A phenylalanine on a strand, with a methionine next door, forms the greasy landmark of this site on a DUF1795 domain-containing protein from Planctomycetia. The site also takes in a glutamate-bearing helix and strands dotted with polar side chains.

The target sequence: MPNVFDQAGIRFIYPDNWTVNESQLDAQRCQTISLENESSIQWSVYIFPGTENLNELVEETIRAMHMEYEDHEESEPYRQMAGEFELIGSRMYFNFMDFILCITAVAIEHQGKSYLFVSEAEDREFDENEAVFSAMAFSLLSPQTTIHSN

The starting design, a helical minibinder of 69 residues: MTLSEKAEALIEQGDLEGLLKLFDEKIEEIKEKWAGESYLNDIIIHALSRVFNGLKKISVNEYKKFKAQ

A model of the two together, with the target as the first chain:
């Protein structure tokens, strides 16, 4: 049975082998929820209460990461489909000794709020989990119409 | 020296205490530098923590691998 996060007007479904490792729902800048699975793959969402410049959110993320992690490849455009929702941003690769990290940052404006979704995995694990990232984002962005009792 | 170069040198020396201190100091530096934009702080620290946890597991194995060469 999948788990349900349902707090502060934010609801999504996530697999039972994932756990919430951080939630900060009271902050004025953005609400933050971060999850990880048993392999320490991470998925996070940052929810801003108004409209943001989505390209700037993604670009600021890339720039901040590049400032702190010098051994990186050029970022590349990345598109993630969560059902009908098109999440657009960038994918980054970082080399740290024997590690190759794959980090995606994608954004969307939805119902008057701005969403930044960030996934983080070792490169070899990213493709296996991409569908899970998409499913969690979809469940968060979808209207809550399927749970009604008949 | 880069953080990666510093970490590599400490692993080659077998200095686990130094490695832990290096990453703790870097985390505190990031928290201060990015305090004004919490979501960026969060993203940077998550990636660093992932690397650090991986390095703790590998440091024993890398020591063994280095000695075998």
């Amino acid at each position: 049975m999948p788990n349900v996060f349902d707090q502060a007007g934010i609801r999504f479904i996530y697999p039972d082998n994932w756990t919430v490792n951080e939630s900060q729902l009271d902050a004025q800048r953005c609400q933050t929820i971060s999850l990880e699975n048993e392999s320490s793959i991470q998925w996070s969402v940052y929810i801003f209460p108004g409209t943001e410049n989505l390209n700037e959110l993604v670009e600021e993320t890339i720039r901040a990461m590049h400032m702190e992690y010098e051994d990186h490849e050029e970022s590349e455009p990345y598109r993630q489909m969560a059902g009908e929702f098109e999440l657009i941003g960038s994918r980054m690769y970082f080399n740290f000794m024997d590690f190759i990290l794959c980090i995606t940052a994608v954004a969307i404006e939805h119902q008057g709020k701005s969403y930044l979704f960030v996934s983080e995995a070792e490169d070899r694990e990213f493709d296996e989990n991409e569908a899970v990232f998409s499913a969690m984002a979809f469940s968060l962005l979808s209207p809550q119409t399927t749970i009604h009792s008949n | 020296m880069t953080l990666s170069e510093k970490a590599e040198a400490l692993i080659e020396q077998g200095d686990l205490e130094g490695l832990l201190k290096l990453f703790d100091e870097k985390i505190e530096e990031i928290k201060e530098k990015w305090a004004g934009e919490s979501y960026l702080n969060d993203i940077i620290i998550h990636a660093l923590s992932r690397v650090f946890n991986g390095l703790k597991k590998i440091s024993v194995n890398e020591y063994k691998k280095f000695k075998a060469q």

Every structure and effect described here is a model's prediction, untested at the bench. Each variant is made from the running best, initially the starting design, and compared with it. Edits always refer to the binder.

Q: What does H46Q do in helix 3?

A: It is predicted to be neutral. His46 hydrogen-bonds to the target's Glu22 and Gln42, while glutamine bonds to Ser34 and Ser44 instead, apparently an even trade.

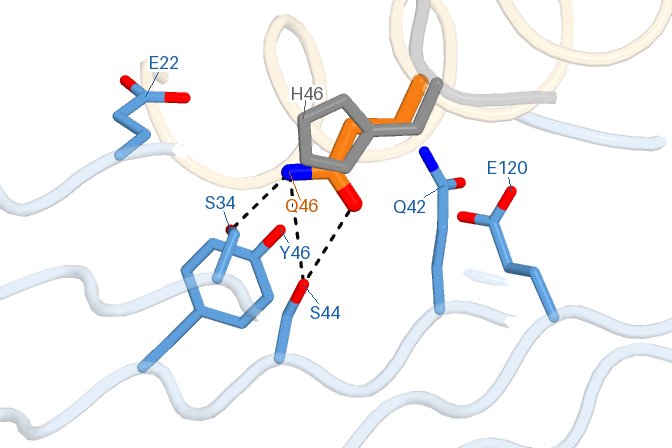
H46Q, with the old side chain gray, the new one orange, and target residues including Glu22, Ser34, Gln42 and Ser44 blue. Here and below, any dashes link polar atoms that lie close in one sampled model; some don't hold up in repeat predictions, and the text doesn't count them.

Q: How does S4T fare in helix 1?

A: It ranks about the same. Serine rests against target Phe96, whereas the branched threonine only grazes Phe96 and Met97.

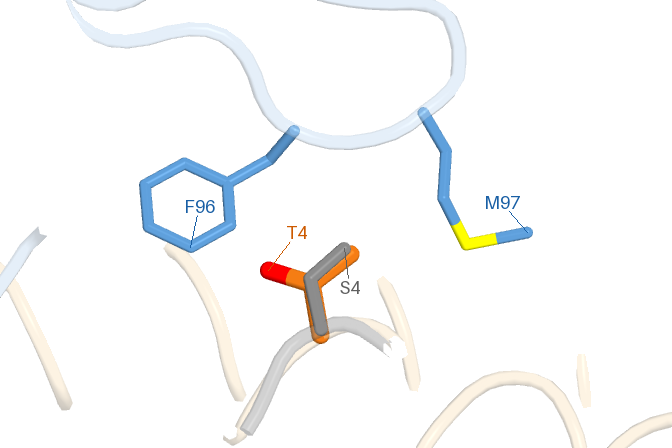
S4T beside target Phe96 and Met97.

Q: What about W34Y, an aromatic swap in helix 2?

A: The prediction is neutral. Tyrosine loses tryptophan's contact with target Met67, but keeps the packing against Ala64 and Glu68 and the hydrogen bond to Glu68, which may suffice.

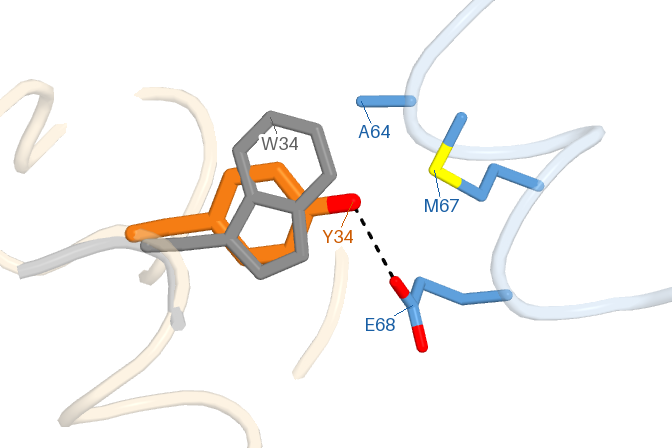
W34Y with target Ala64, Met67 and Glu68.

Q: What happens with R50K in helix 3?

A: It is predicted to strengthen binding and becomes the running best. Arginine forms a salt bridge with target Glu125 and contacts Ser40. Lysine pairs with Glu36 instead, keeps the bond to Ser40's backbone, adds hydrogen bonds to Ser40 and Gln42, and lies against Leu101. The shorter side chain seems to suit this polar patch in the current pose.

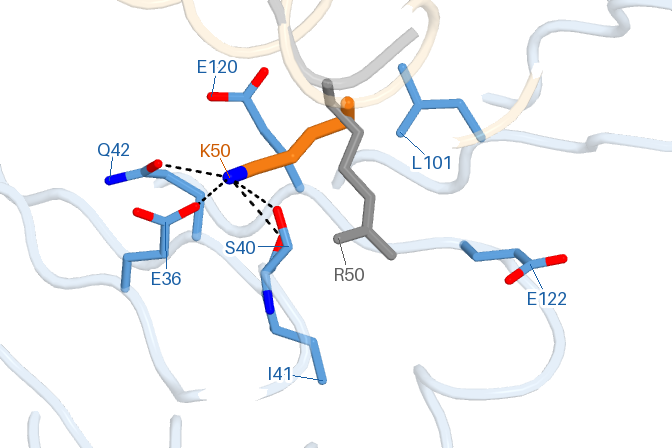
R50K among target Glu36, Ser40, Gln42 and Leu101.

Q: What does S4A do in helix 1?

A: The ranking holds steady. Alanine sits against target Phe96 as serine does, suggesting that the hydroxyl matters little here.

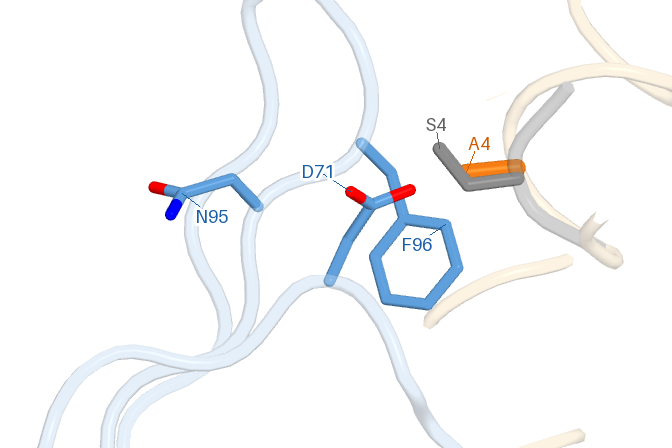
S4A near target Asp71, Asn95 and Phe96.

Q: How does K57R fare, late in helix 3?

A: It ranks better and is carried forward with R50K. Lysine has no lasting target contact, while arginine reaches Ser40. The binder also shifts: its Ser4 bonds to the backbone of target Met97, its Phe23 meets Phe96, and its Tyr39 leaves Tyr46 and Leu116. The gain may owe something to this repositioning.

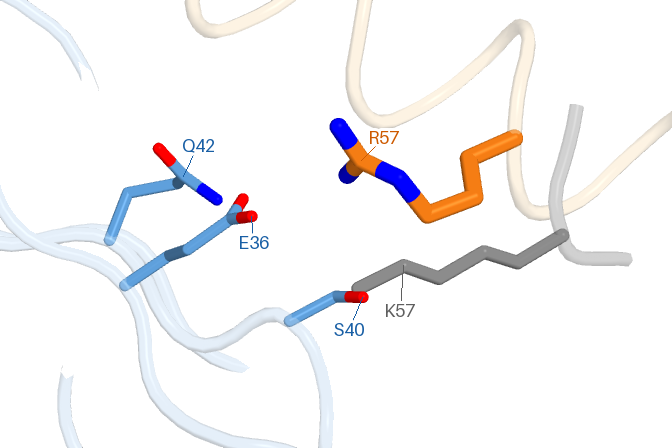
K57R near target Glu36, Ser40 and Gln42, with the old binder laid onto the new pose.

Q: What comes of E8K, a charge reversal in helix 1?

A: It is predicted to be neutral. Both side chains touch target Met97. Lysine adds a salt bridge to Asp98, but such pairs often yield little when water competes for them.

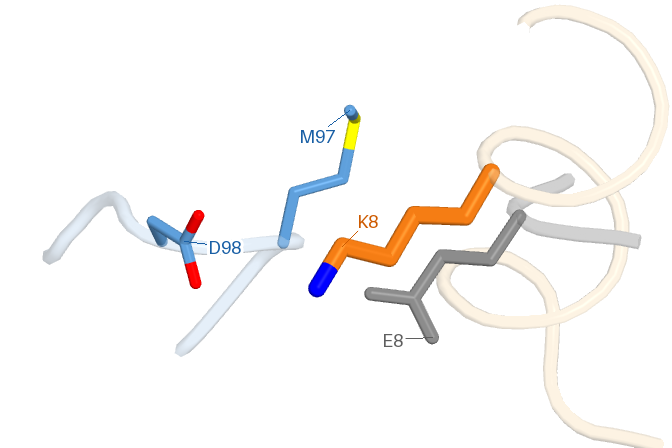
E8K with target Met97 and Asp98.

Q: What does A7M+A47M+F52N do across helices 1 and 3?

A: The combination is predicted to be deleterious. Both alanines only brush the target. In a shifted pose, binder Met7 reaches Phe96, and Met47 enters a hydrophobic cluster including target Met65, Tyr69 and Phe94. Asn52 gives up phenylalanine's packing against target Glu68 and Tyr69. The added bulk may displace the binder, though no single edit can be blamed.

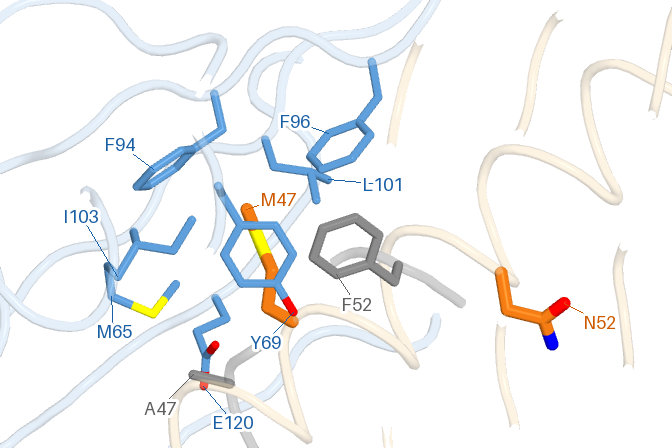
A47M and F52N near target Met65, Tyr69 and Phe94, with the old binder laid onto the new pose.

Q: How about Y39S+I43V+F52A, all in helix 3?

A: This variant is predicted to be beneficial, and all three edits join the running best. Ser39 still touches target Phe48 but lets go of Glu52, and Val43 keeps isoleucine's contacts with Cys30, Tyr46 and Phe48. Ala52 trades ring packing for a backbone hydrogen bond to target Tyr69, which binder Leu48 now engages too. Smaller side chains may let the helix settle better, although their separate contributions are unknown.

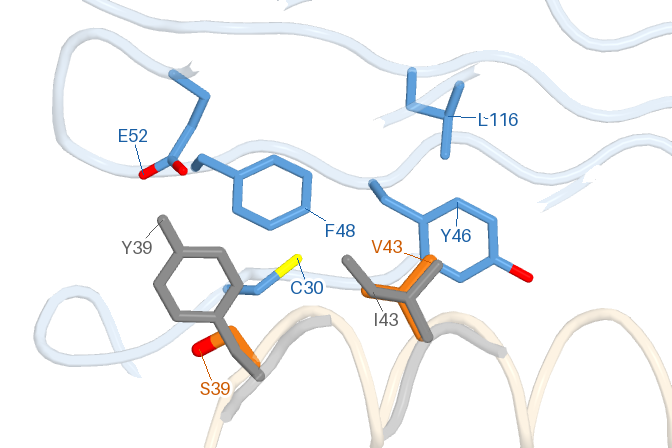
I43V and Y39S with target Cys30, Tyr46, Phe48 and Glu52.

Q: What does I58M do, late in helix 3?

A: It ranks level with the running best. Isoleucine contacts target Phe96 and Phe99, and methionine contacts Phe99 and Leu101, staying on the same greasy patch.

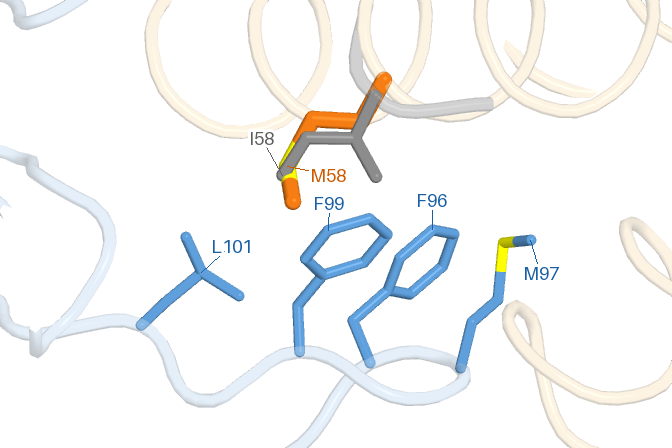
I58M beside target Phe96, Phe99 and Leu101.

Q: And I58V at the same position?

A: It too is predicted to be neutral. Valine retains both target phenylalanines, so this position appears to accept hydrophobic side chains of several sizes.

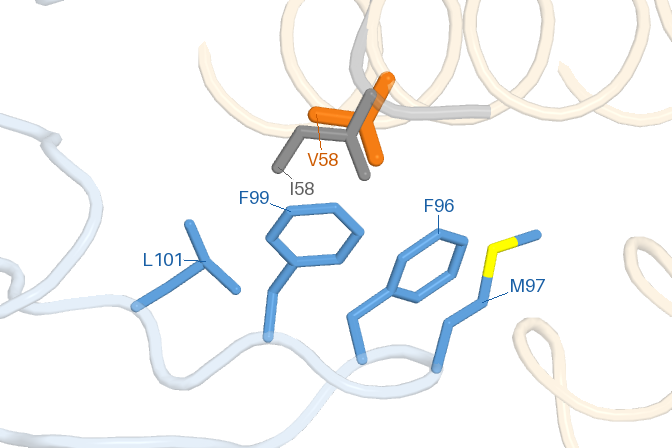
I58V beside target Phe96 and Phe99.

Q: What happens with L48A+K50R+V51T in helix 3?

A: The rank is essentially unchanged. Ala48 loses leucine's packing along the target helix but keeps the backbone bond to Tyr69. Lys50 by now bonds only to target Asn21, and arginine adds partners including Glu22 and Gln42. Thr51 keeps most of valine's packing and hydrogen-bonds to target Glu120. Polar gains may offset the lost packing.

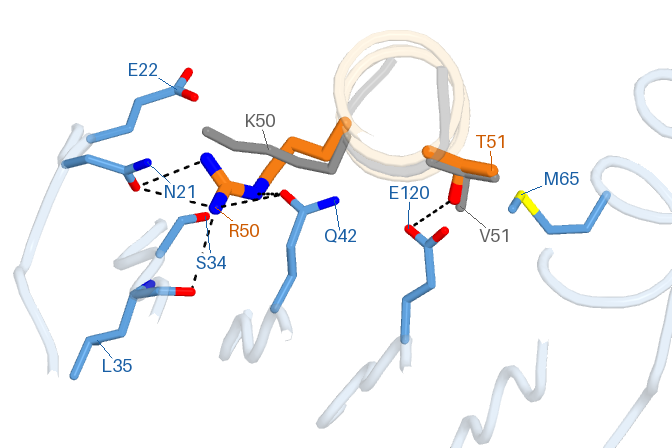
K50R and V51T with target Asn21, Glu22, Gln42 and Glu120.

Q: How does E8L fare in helix 1?

A: No real change is predicted. Leucine leans on target Met97 just as glutamate and lysine do, so charge seems unimportant here.

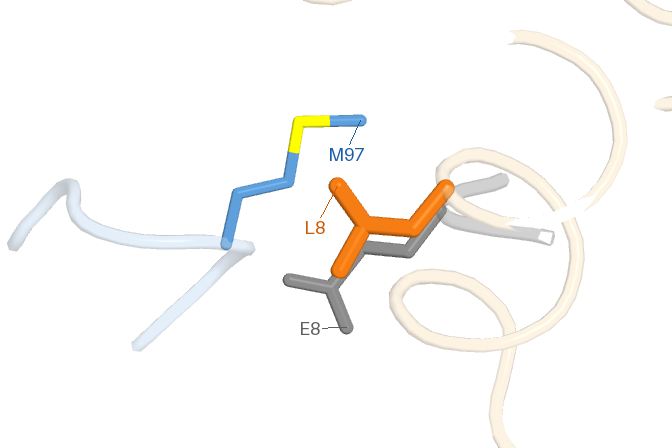
E8L next to target Met97.

Q: What does K33L+L48F+L55V do across helices 2 and 3?

A: It is predicted to weaken binding greatly. The variant cannot be placed reliably, so only the old contacts offer clues. Lys33 forms a salt bridge with target Glu68, Leu48 fits against Ala64, Met65, Glu68 and Tyr69, and Leu55 nestles among Tyr69, Phe94, Phe96 and Leu101. Lost charge, crowding at 48 or a gap at 55 could each contribute.

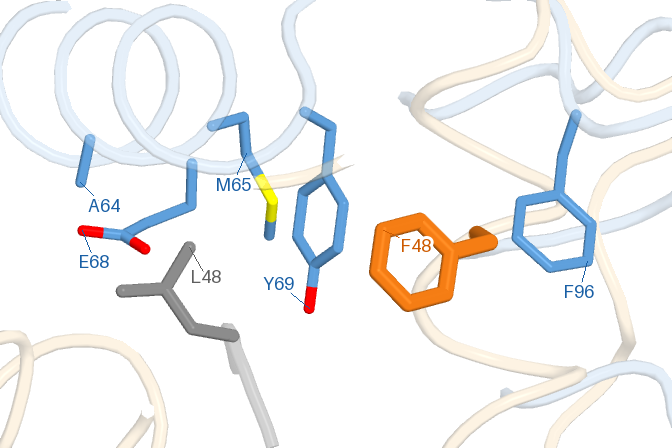
L48F near target Ala64, Met65, Glu68 and Tyr69, with the variant laid onto the earlier design's pose.

Q: What about K33H alone, in helix 2?

A: It ranks about the same. Histidine replaces the salt bridge to target Glu68 with a hydrogen bond, suggesting that a polar partner is enough.

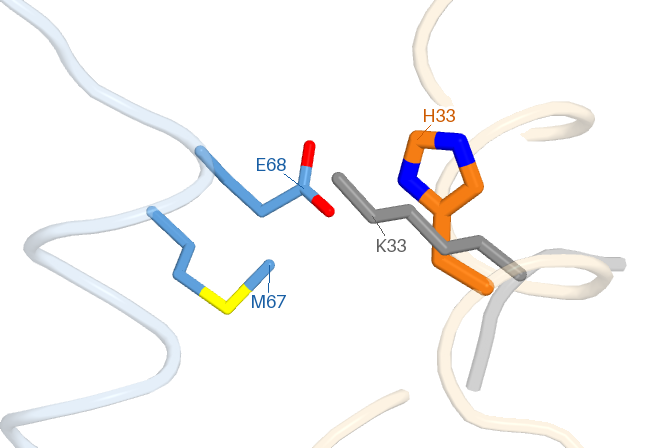
K33H with target Met67 and Glu68.

Q: What does S4E do in helix 1?

A: The predicted effect is neutral. Glutamate preserves the contact with target Phe96 and the bond to Met97's backbone. Extra packing against Met97 may balance its approach to the negatively charged Asp71.

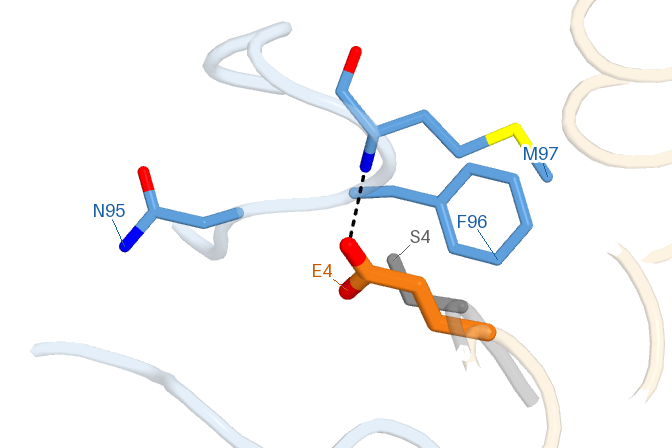
S4E beside target Asn95, Phe96 and Met97.

Q: How does T2V+K26N+H46I fare, spanning the opening loop and helices 2 and 3?

A: It ranks far worse, and no trustworthy binding arrangement emerges. Thr2 only skims target Glu70, but Lys26 holds Glu68 through a salt bridge and a bond to its backbone, and His46 hydrogen-bonds to Glu22, Ser34 and Tyr46. Asparagine lacks the charge and isoleucine the polar atoms, a plausible cause that this combined variant cannot confirm.

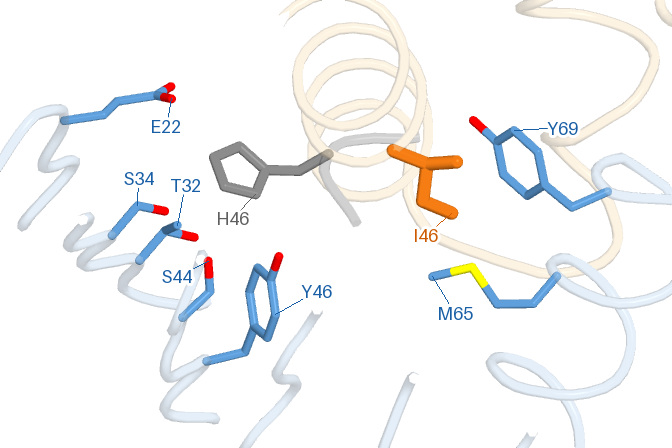
H46I near target Glu22, Ser34 and Tyr46, with the variant laid onto the earlier design's pose.

Q: What comes of L3P at the start of helix 1?

A: It is predicted to be neutral. Proline loses most of leucine's contact with target Phe96, which seems dispensable, and helices generally tolerate proline in their first turn.

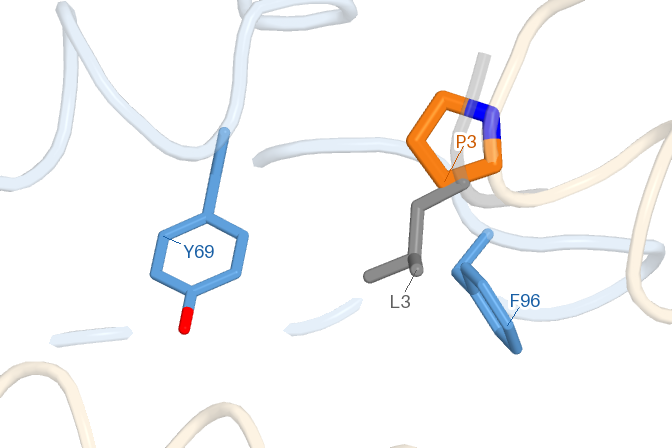
L3P with target Tyr69 and Phe96.

Q: What does K26Y+A47L+L48K do across helices 2 and 3?

A: It is predicted to be strongly deleterious. Tyr26 hydrogen-bonds to target Glu68 but loses the salt bridge. Leu47 presses against target Met65 and Val118, without alanine's backbone bond to Tyr46. Lys48 gains a salt bridge to Glu68 but loses leucine's hold on Tyr69. Bulk at 47 and a charge in greasy surroundings at 48 may be costly, though the edits are not tested separately.

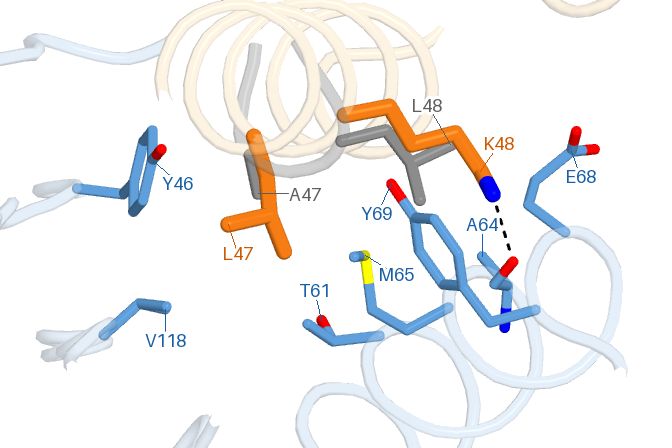
L48K and A47L among target Tyr46, Met65, Glu68, Tyr69 and Val118.

The best design overall carries Y39S+I43V+R50K+F52A+K57R. It ranks far better than the start, and its interface is predicted with confidence.

Its sequence: MTLSEKAEALIEQGDLEGLLKLFDEKIEEIKEKWAGESSLNDVIIHALSKVANGLKRISVNEYKKFKAQ

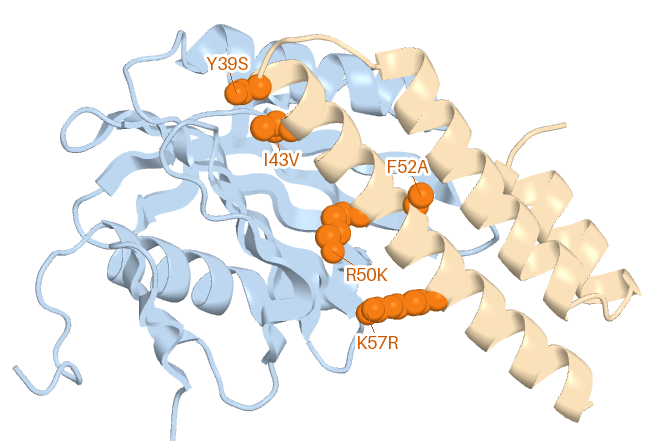
The whole final complex, with the target pale blue, the binder pale orange, and side chains that differ from the start as orange spheres.

For this target, the predictions favor a binder whose third helix carries most of the interface. Its hydrophobic Leu48, Val51 and Leu55 cover the target patch around Met65, Tyr69 and Phe94, while isoleucine, valine or methionine at 58 reaches target Phe99. Small side chains at binder positions 39, 43 and 52 are favored as a group, alongside alanine at 47.

Around that core, the predictions favor polar partners: histidine or glutamine at binder position 46 for the target's polar strands, lysine at 50, and arginine at 57, which ends up paired with target Glu36. From helix 2, Lys26, a polar residue at 33 and a hydrogen-bonding aromatic at 34 surround target Glu68. Binder positions 3, 4 and 8 tolerate every edit tried.

The warnings come only from combined edits, so each is tentative. The predictions argue against bulk at binder position 47, an aromatic or charged residue at 48, a smaller one at 55, and stripping away the charge at 26 or the polar groups at 33 and 46.